The starting design is a nanobody of 114 residues, modelled against a MarR family DNA-binding transcriptional regulator from Propionispira. It rests sideways on a patch of target strands and loops, using its framework as well as all three CDRs.

Target sequence: MIIIKPIGFIIKLINDSIVAQVNLFLKPYEVTLRQLRILGYLHDNKDKLVTQKELEEELQVSHPTVVGILKRLEKKGLIQTFLNPNKKTMKIVTLIEYEAELFKNINQEKEKFENKLLTGFTDDEKAQLEEFLIRLHRNVNS

Starting nanobody: DVQLQESGGGLVQAGGSLRLSCAASGSISRFNLTGWWRQAPGKEREFVARINRSGSTALADSVKGRFTISIDSAENTLALQMNRLKPEDTAVYYCFAVRGNDYWGQGTQVTVSS

All structures and binding effects described here are computed, and none has been measured in an experiment. Residues are numbered sequentially along each chain, without an antibody numbering scheme.

At the centre, the binder's Asn32, Leu33, Phe96 and Val98 cover the target's Gln80, Phe82 and Thr94. CDR2 runs between the target loops around Asp47 and Ile96, while the framework meets target Leu49, Pro85, Asn86 and Ile92. This design is the current lead until a candidate outranks it.

## Methionine at 52

What does N52M do in CDR2? Computed binding goes down. The binder's Asn52 hydrogen-bonds to the backbone of target Leu95, which a methionine side chain cannot do in the same way. That loss is a likely cause, although the candidate cannot be placed reliably enough to tell.

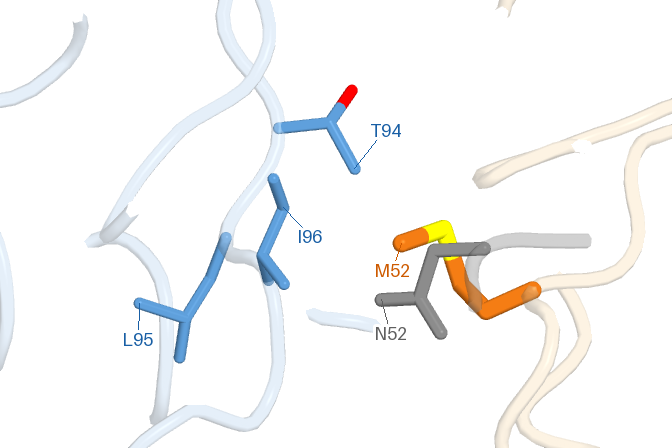
N52M near target Thr94, Leu95 and Ile96, with the old side chain gray, the new one orange and target residues blue. Only one of the repeated predictions is pictured each time, with dashes for its possible hydrogen bonds; the description keeps to bonds found in a majority of the models.

## Aliphatic swaps at 33 and 98

How do the conservative changes L33I and V98L fare together? The candidate ranks worse. Both original side chains lie against target Gln80 and Phe82, and Leu33 also reaches Thr94. The new pose is uncertain. Since both positions remain hydrophobic, shape probably matters, but either change could be responsible.

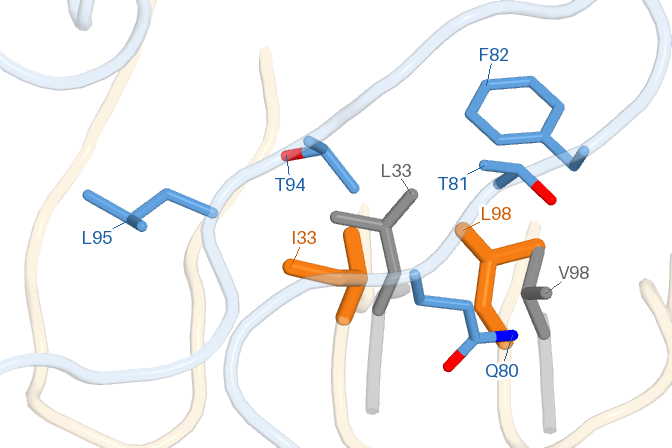
V98L and L33I beside target Gln80, Thr81, Phe82, Thr94 and Leu95.

## Glutamate at 57

Does adding a negative charge with T57E matter? Predicted binding is essentially unchanged, and the change is not kept. Threonine and glutamate alike only graze target Lys46 and Asp47. Having a lysine nearby does not guarantee a salt bridge.

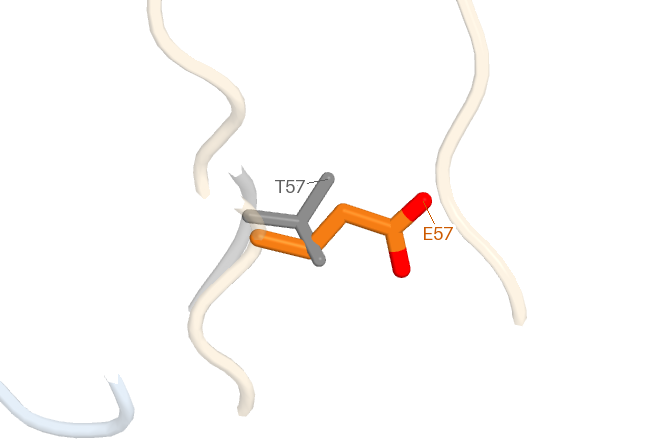
T57E, with no target residue close enough to be drawn.

## Glutamines at 56 and 99

What follows from pairing S56Q with R99Q? The pair is predicted to be harmless but no help, so the current lead stays. Where Ser56 skims target Lys46, Gln56 hydrogen-bonds to target Glu99, and the binder's Arg50 gains a bond to target Thr94. Position 99 remains at the fringe of target Gln80. The new bonds may do little more than replace bonds to water.

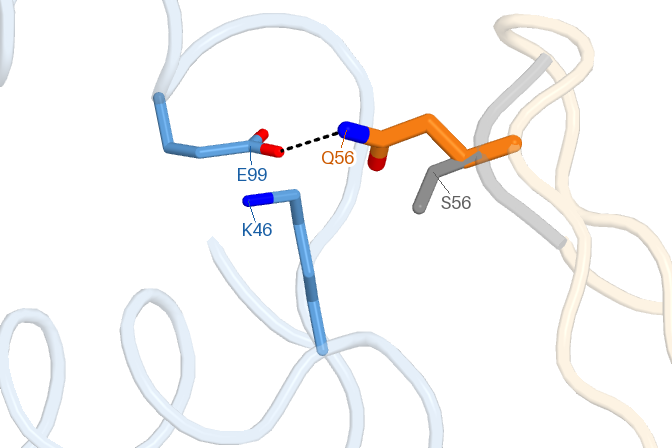
S56Q with target Lys46 and Glu99.

## Alanine at 100

What does the added methyl group of G100A do in CDR3? Computed binding goes up, and this candidate becomes the current lead. Gly100 only brushes target Gln80, and Ala100 has no lasting contact with the target.

The gains appear elsewhere in the binder: Trp37 meets target Phe82, Arg53 forms a backbone-to-backbone hydrogen bond with target Ile96, and the Arg99 backbone bonds to target Gln80. Alanine allows fewer conformations than glycine, so it may steady the loop in a useful shape.

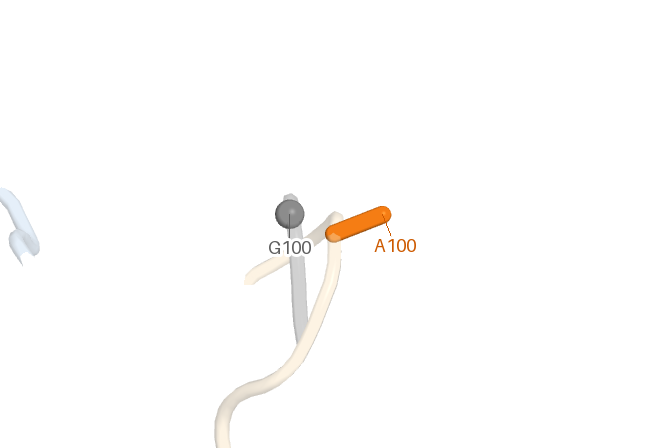
G100A, with no target residue near enough to appear.

## Changes at 32 and 102

How does the interface respond to N32Q with D102F? The calculation strongly disfavors the pair and gives no dependable pose. The binder's Asn32 hydrogen-bonds to target Gln80 and lies against Ile96, an arrangement that a longer amide might disturb. Asp102 is only loosely in touch with target Phe82 and Leu83 in the current lead, but a bulky ring there could also contribute.

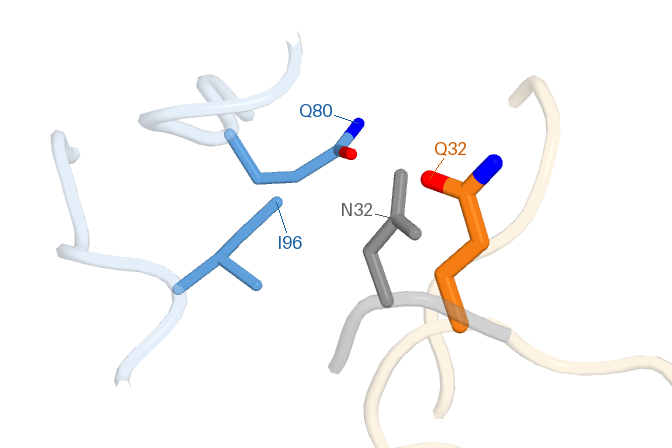
N32Q with target Gln80 and Ile96.

## Lysine at 50

What happens when R50K trades one positive side chain for another? The candidate ranks about the same and is set aside. Arg50 bonds to the backbone of target Lys46, whereas Lys50 leans on target Leu49 and bonds to Thr94. Meanwhile the binder's Arg53 loses its hold on target Ile96. The gains and losses plausibly cancel.

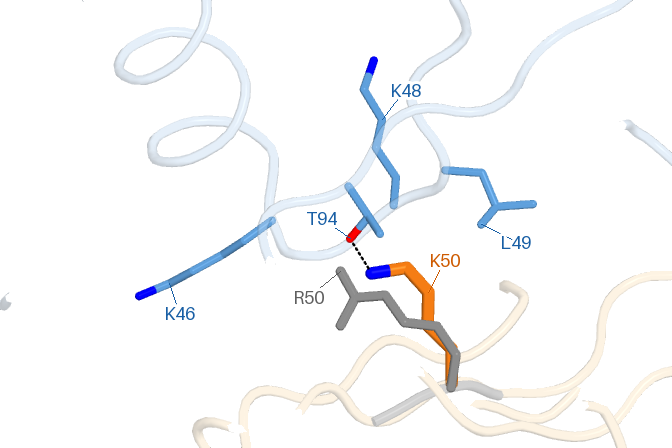
R50K among target Lys46, Lys48, Leu49 and Thr94.

## Changes at 54 and 98

Where do S54K and V98N take the design? Predicted binding is sharply reduced. Ser54 sits against target Glu97, and Val98 against target Gln80 and Phe82, but their replacements cannot be located with confidence. A polar amide may be a poor partner for the phenylalanine ring, though its effect cannot be separated from the lysine's.

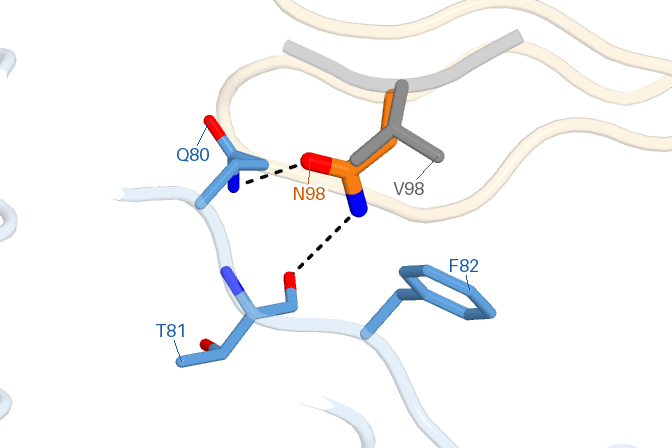
V98N beside target Gln80, Thr81 and Phe82.

## Arginine at 33

What is the effect of L33R in CDR1? It ranks far worse, with no trustworthy pose. In the current lead, Leu33 nestles against target Phe82 and Thr94. Arginine probably brings too much length, and a charge that is costly to bury, into this central spot.

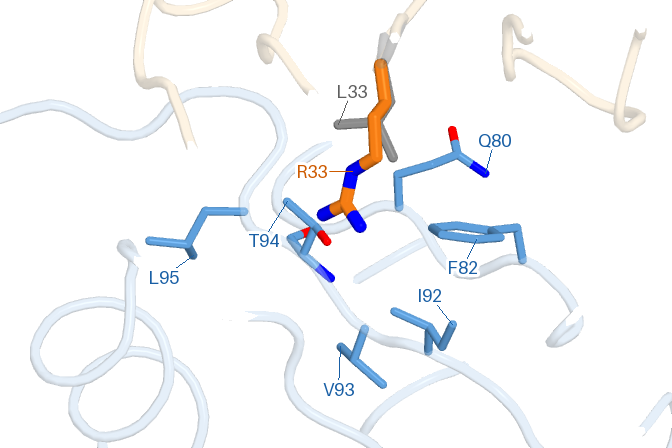
L33R laid onto the earlier design's pose, near target Gln80, Phe82, Ile92 and Thr94.

## Leucine at 58

What comes of enlarging a CDR2 side chain with A58L? Predicted binding is improved, and the change joins G100A in the current lead. Alanine reaches only target Asp47, while leucine extends along Asp47, Lys48 and Leu49, probably adding useful nonpolar contact.

Elsewhere, the binder's Asp102 regains contact with target Phe82 and its bond to the Leu83 backbone. The gain comes even though binder Arg50 and Arg53 lose their bonds to the target backbone and Ser54 parts from target Glu97.

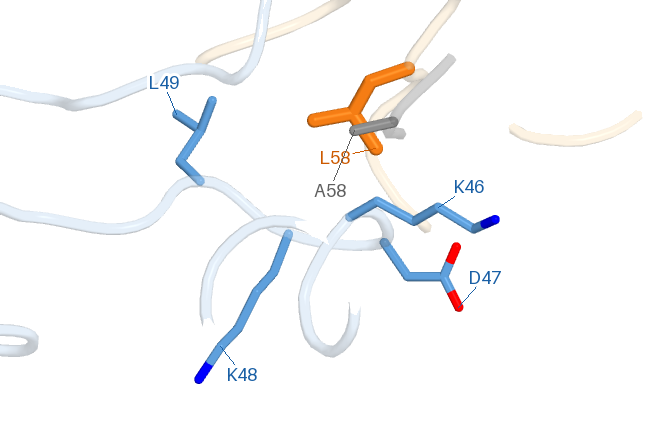
A58L beside target Lys46, Asp47, Lys48 and Leu49.

## Isoleucine at 58

Does switching to an isomer with L58I make a difference? Computed binding falls steeply. Ile58 keeps target Asp47 and Lys48 but meets Lys46 instead of Leu49. The binder's Trp37 also loses target Leu49, while Arg50 gains a bond to target Thr94. Isoleucine branches closer to the backbone and may fit this loop poorly, although the contacts do not fully explain so large a drop.

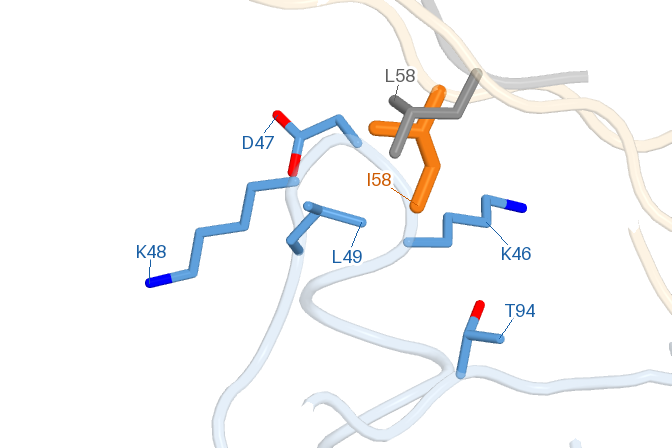
L58I with target Lys46, Asp47, Lys48, Leu49 and Thr94.

## Arginine at 33 alongside Leu58

How does L33R fare now that Leu58 is in place? It is again predicted to be very harmful, and the pose is again unresolved. Leu33 here touches target Gln80, Phe82, Thr94 and Ile96. The same result in two backgrounds suggests a local mismatch with arginine.

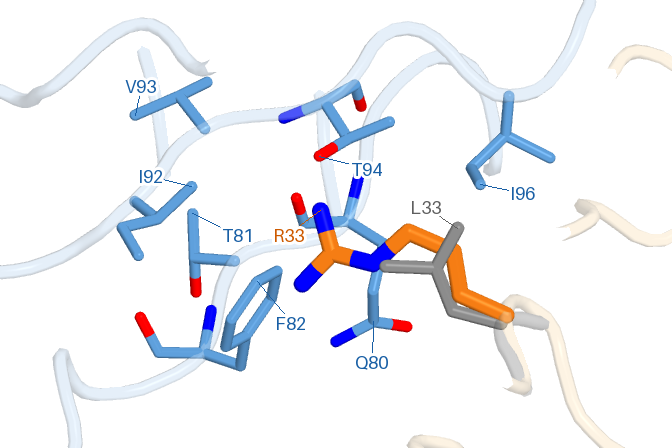
L33R laid onto the earlier design's pose, among target Gln80, Phe82, Thr94 and Ile96.

## Changes at 32 and 33

What about altering two neighbours with N32E and L33Y? The candidate ranks far below the current lead and has no well-defined placement. Glutamate lacks the amide that Asn32 presents to target Gln80, and tyrosine may crowd the space Leu33 fills beside target Phe82 and Thr94. Either or both could account for the result.

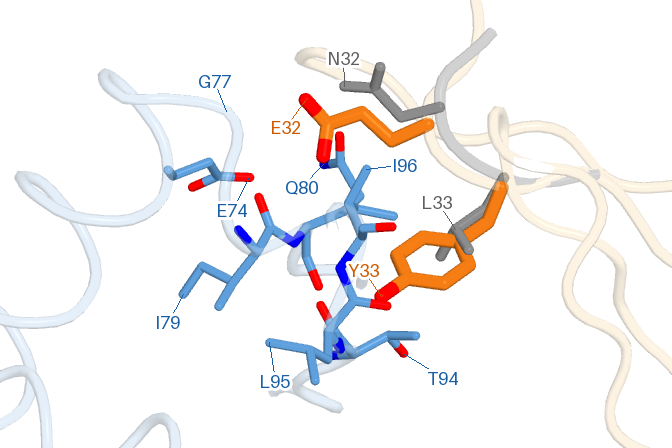
L33Y and N32E laid onto the earlier design's pose, near target Gln80, Thr94, Leu95 and Ile96.

## Glycine at 58

What happens when L58G removes the side chain? Predicted binding is reduced. Leucine's contact along target Asp47 to Leu49 gives way to a faint touch on Lys46 and Asp47. The binder's Arg50 picks up bonds to target Thr94 and the Lys46 backbone, and its Lys64 meets target Asp47, but these apparently cannot replace the leucine.

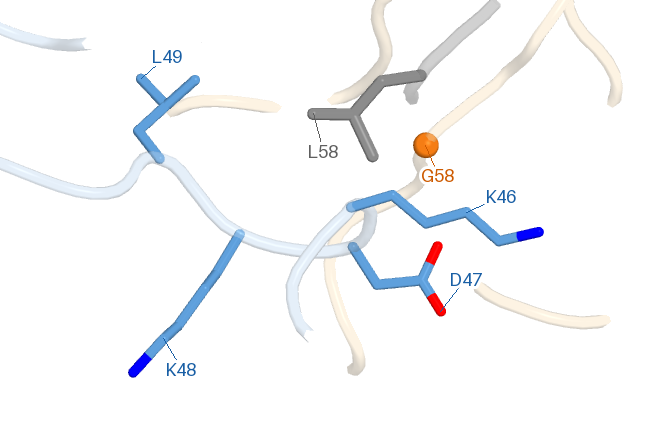
L58G near target Lys46, Asp47, Lys48 and Leu49.

## Changes at 58 and 102

How does L58I behave in combination with D102T? The pair is heavily disfavored by the calculation. The binder's Ile58 and Trp37 again miss target Leu49. Thr102 hardly reaches target Phe82 and lacks aspartate's bond to the Leu83 backbone. Because L58I alone gives a large drop, the cost of threonine remains unknown.

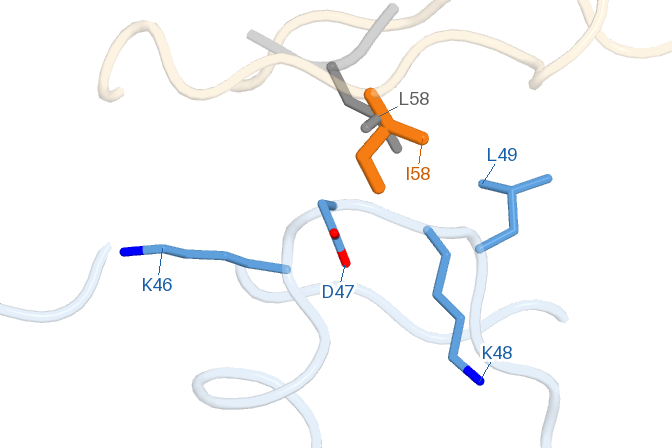
L58I beside target Lys46, Asp47, Lys48 and Leu49.

## Glutamate at 102

What does lengthening the acid with D102E do? Computed binding stays about level, and aspartate is retained. Glu102 preserves the contact with target Phe82 and the bond to the Leu83 backbone. It also rests against Leu83, while the binder's Trp37 loses target Ile92. Either acid seems able to serve here.

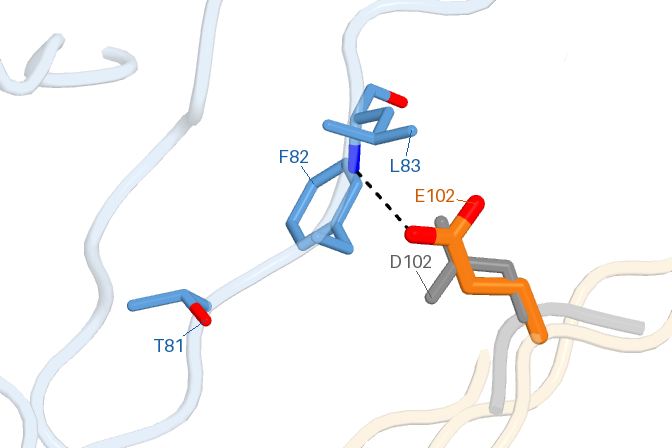
D102E with target Thr81, Phe82 and Leu83.

## Changes at 33 and 54

What results from combining L33V with S54N? The candidate ranks better, and both changes enter the current lead. The smaller Val33 keeps target Gln80 and Phe82 but gives up Thr94 and Ile96. Ser54 scarcely reaches target Ile96, whereas Asn54 bonds to the Leu95 backbone and lies along Ile96, Glu97 and Tyr98.

The binder's Asn52 also gains a bond to target Thr94, and Trp37 loses target Leu49. The new asparagine contacts are a plausible source of the gain, but neither change is tested alone.

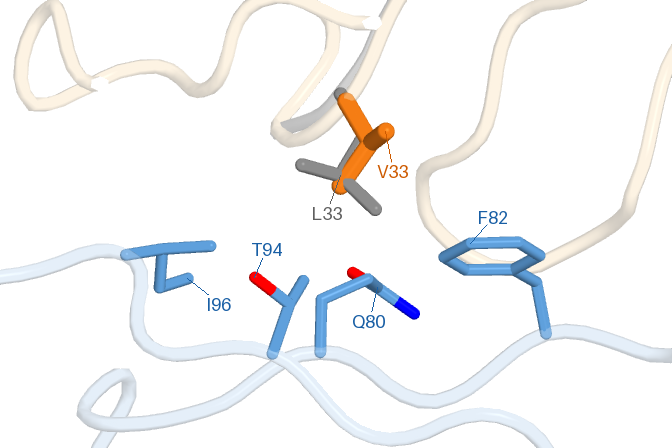
L33V with target Gln80, Phe82, Thr94 and Ile96.

## Isoleucine at 99

How does the hydrophobic change R99I affect CDR3? It is predicted to be harmful to binding and is dropped. Both residues bond to target Gln80 through their own backbone, so the contacts leave this result unexplained.

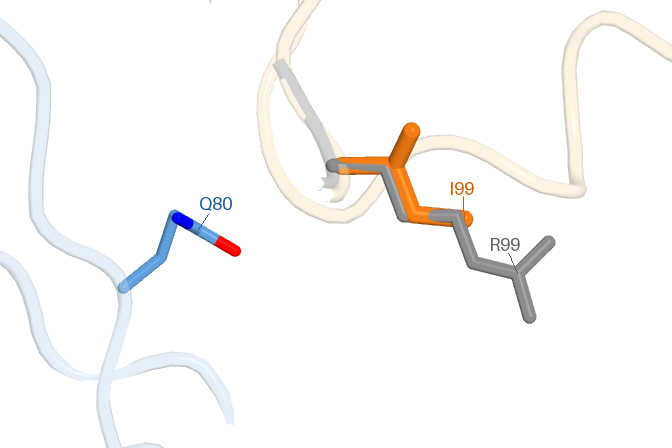
R99I beside target Gln80.

## The resulting design

The best design carries L33V, S54N, A58L and G100A. It ranks far better than the start, and its interface is predicted with moderate confidence.

Final nanobody: DVQLQESGGGLVQAGGSLRLSCAASGSISRFNVTGWWRQAPGKEREFVARINRNGSTLLADSVKGRFTISIDSAENTLALQMNRLKPEDTAVYYCFAVRANDYWGQGTQVTVSS

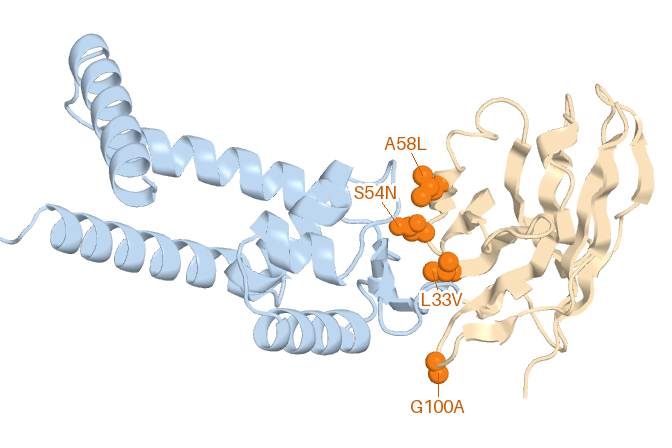
The final complex, with the target pale blue, the binder pale orange and side chains that differ from the start shown as orange spheres.

## What this target wants

Over the target's Gln80 and Phe82, the predictions favor compact side chains: asparagine at binder position 32, valine or leucine at 33, and valine at 98, alongside Phe96. Along the target stretch from Thr94 to Tyr98, they favor asparagines at 52 and 54 that bond to the backbone, with Asn54 supported only together with Val33. Against the target's Asp47 to Leu49 loop, leucine is the best residue tried at 58.

In CDR3, alanine is preferred to glycine at 100, and either acid suits 102. The binder's Trp37, Glu44, Arg45, Phe47 and Trp104 supply framework contacts, though no candidate tests them.

The predictions argue against arginine at 33, methionine at 52, isoleucine or glycine at 58, and isoleucine at 99. Paired changes also suggest caution with longer side chains at 32, an aromatic ring at 33, and larger or polar residues at 98. Added charge or hydrogen bonding around 56 and 57 brings no computed benefit in the candidates tried.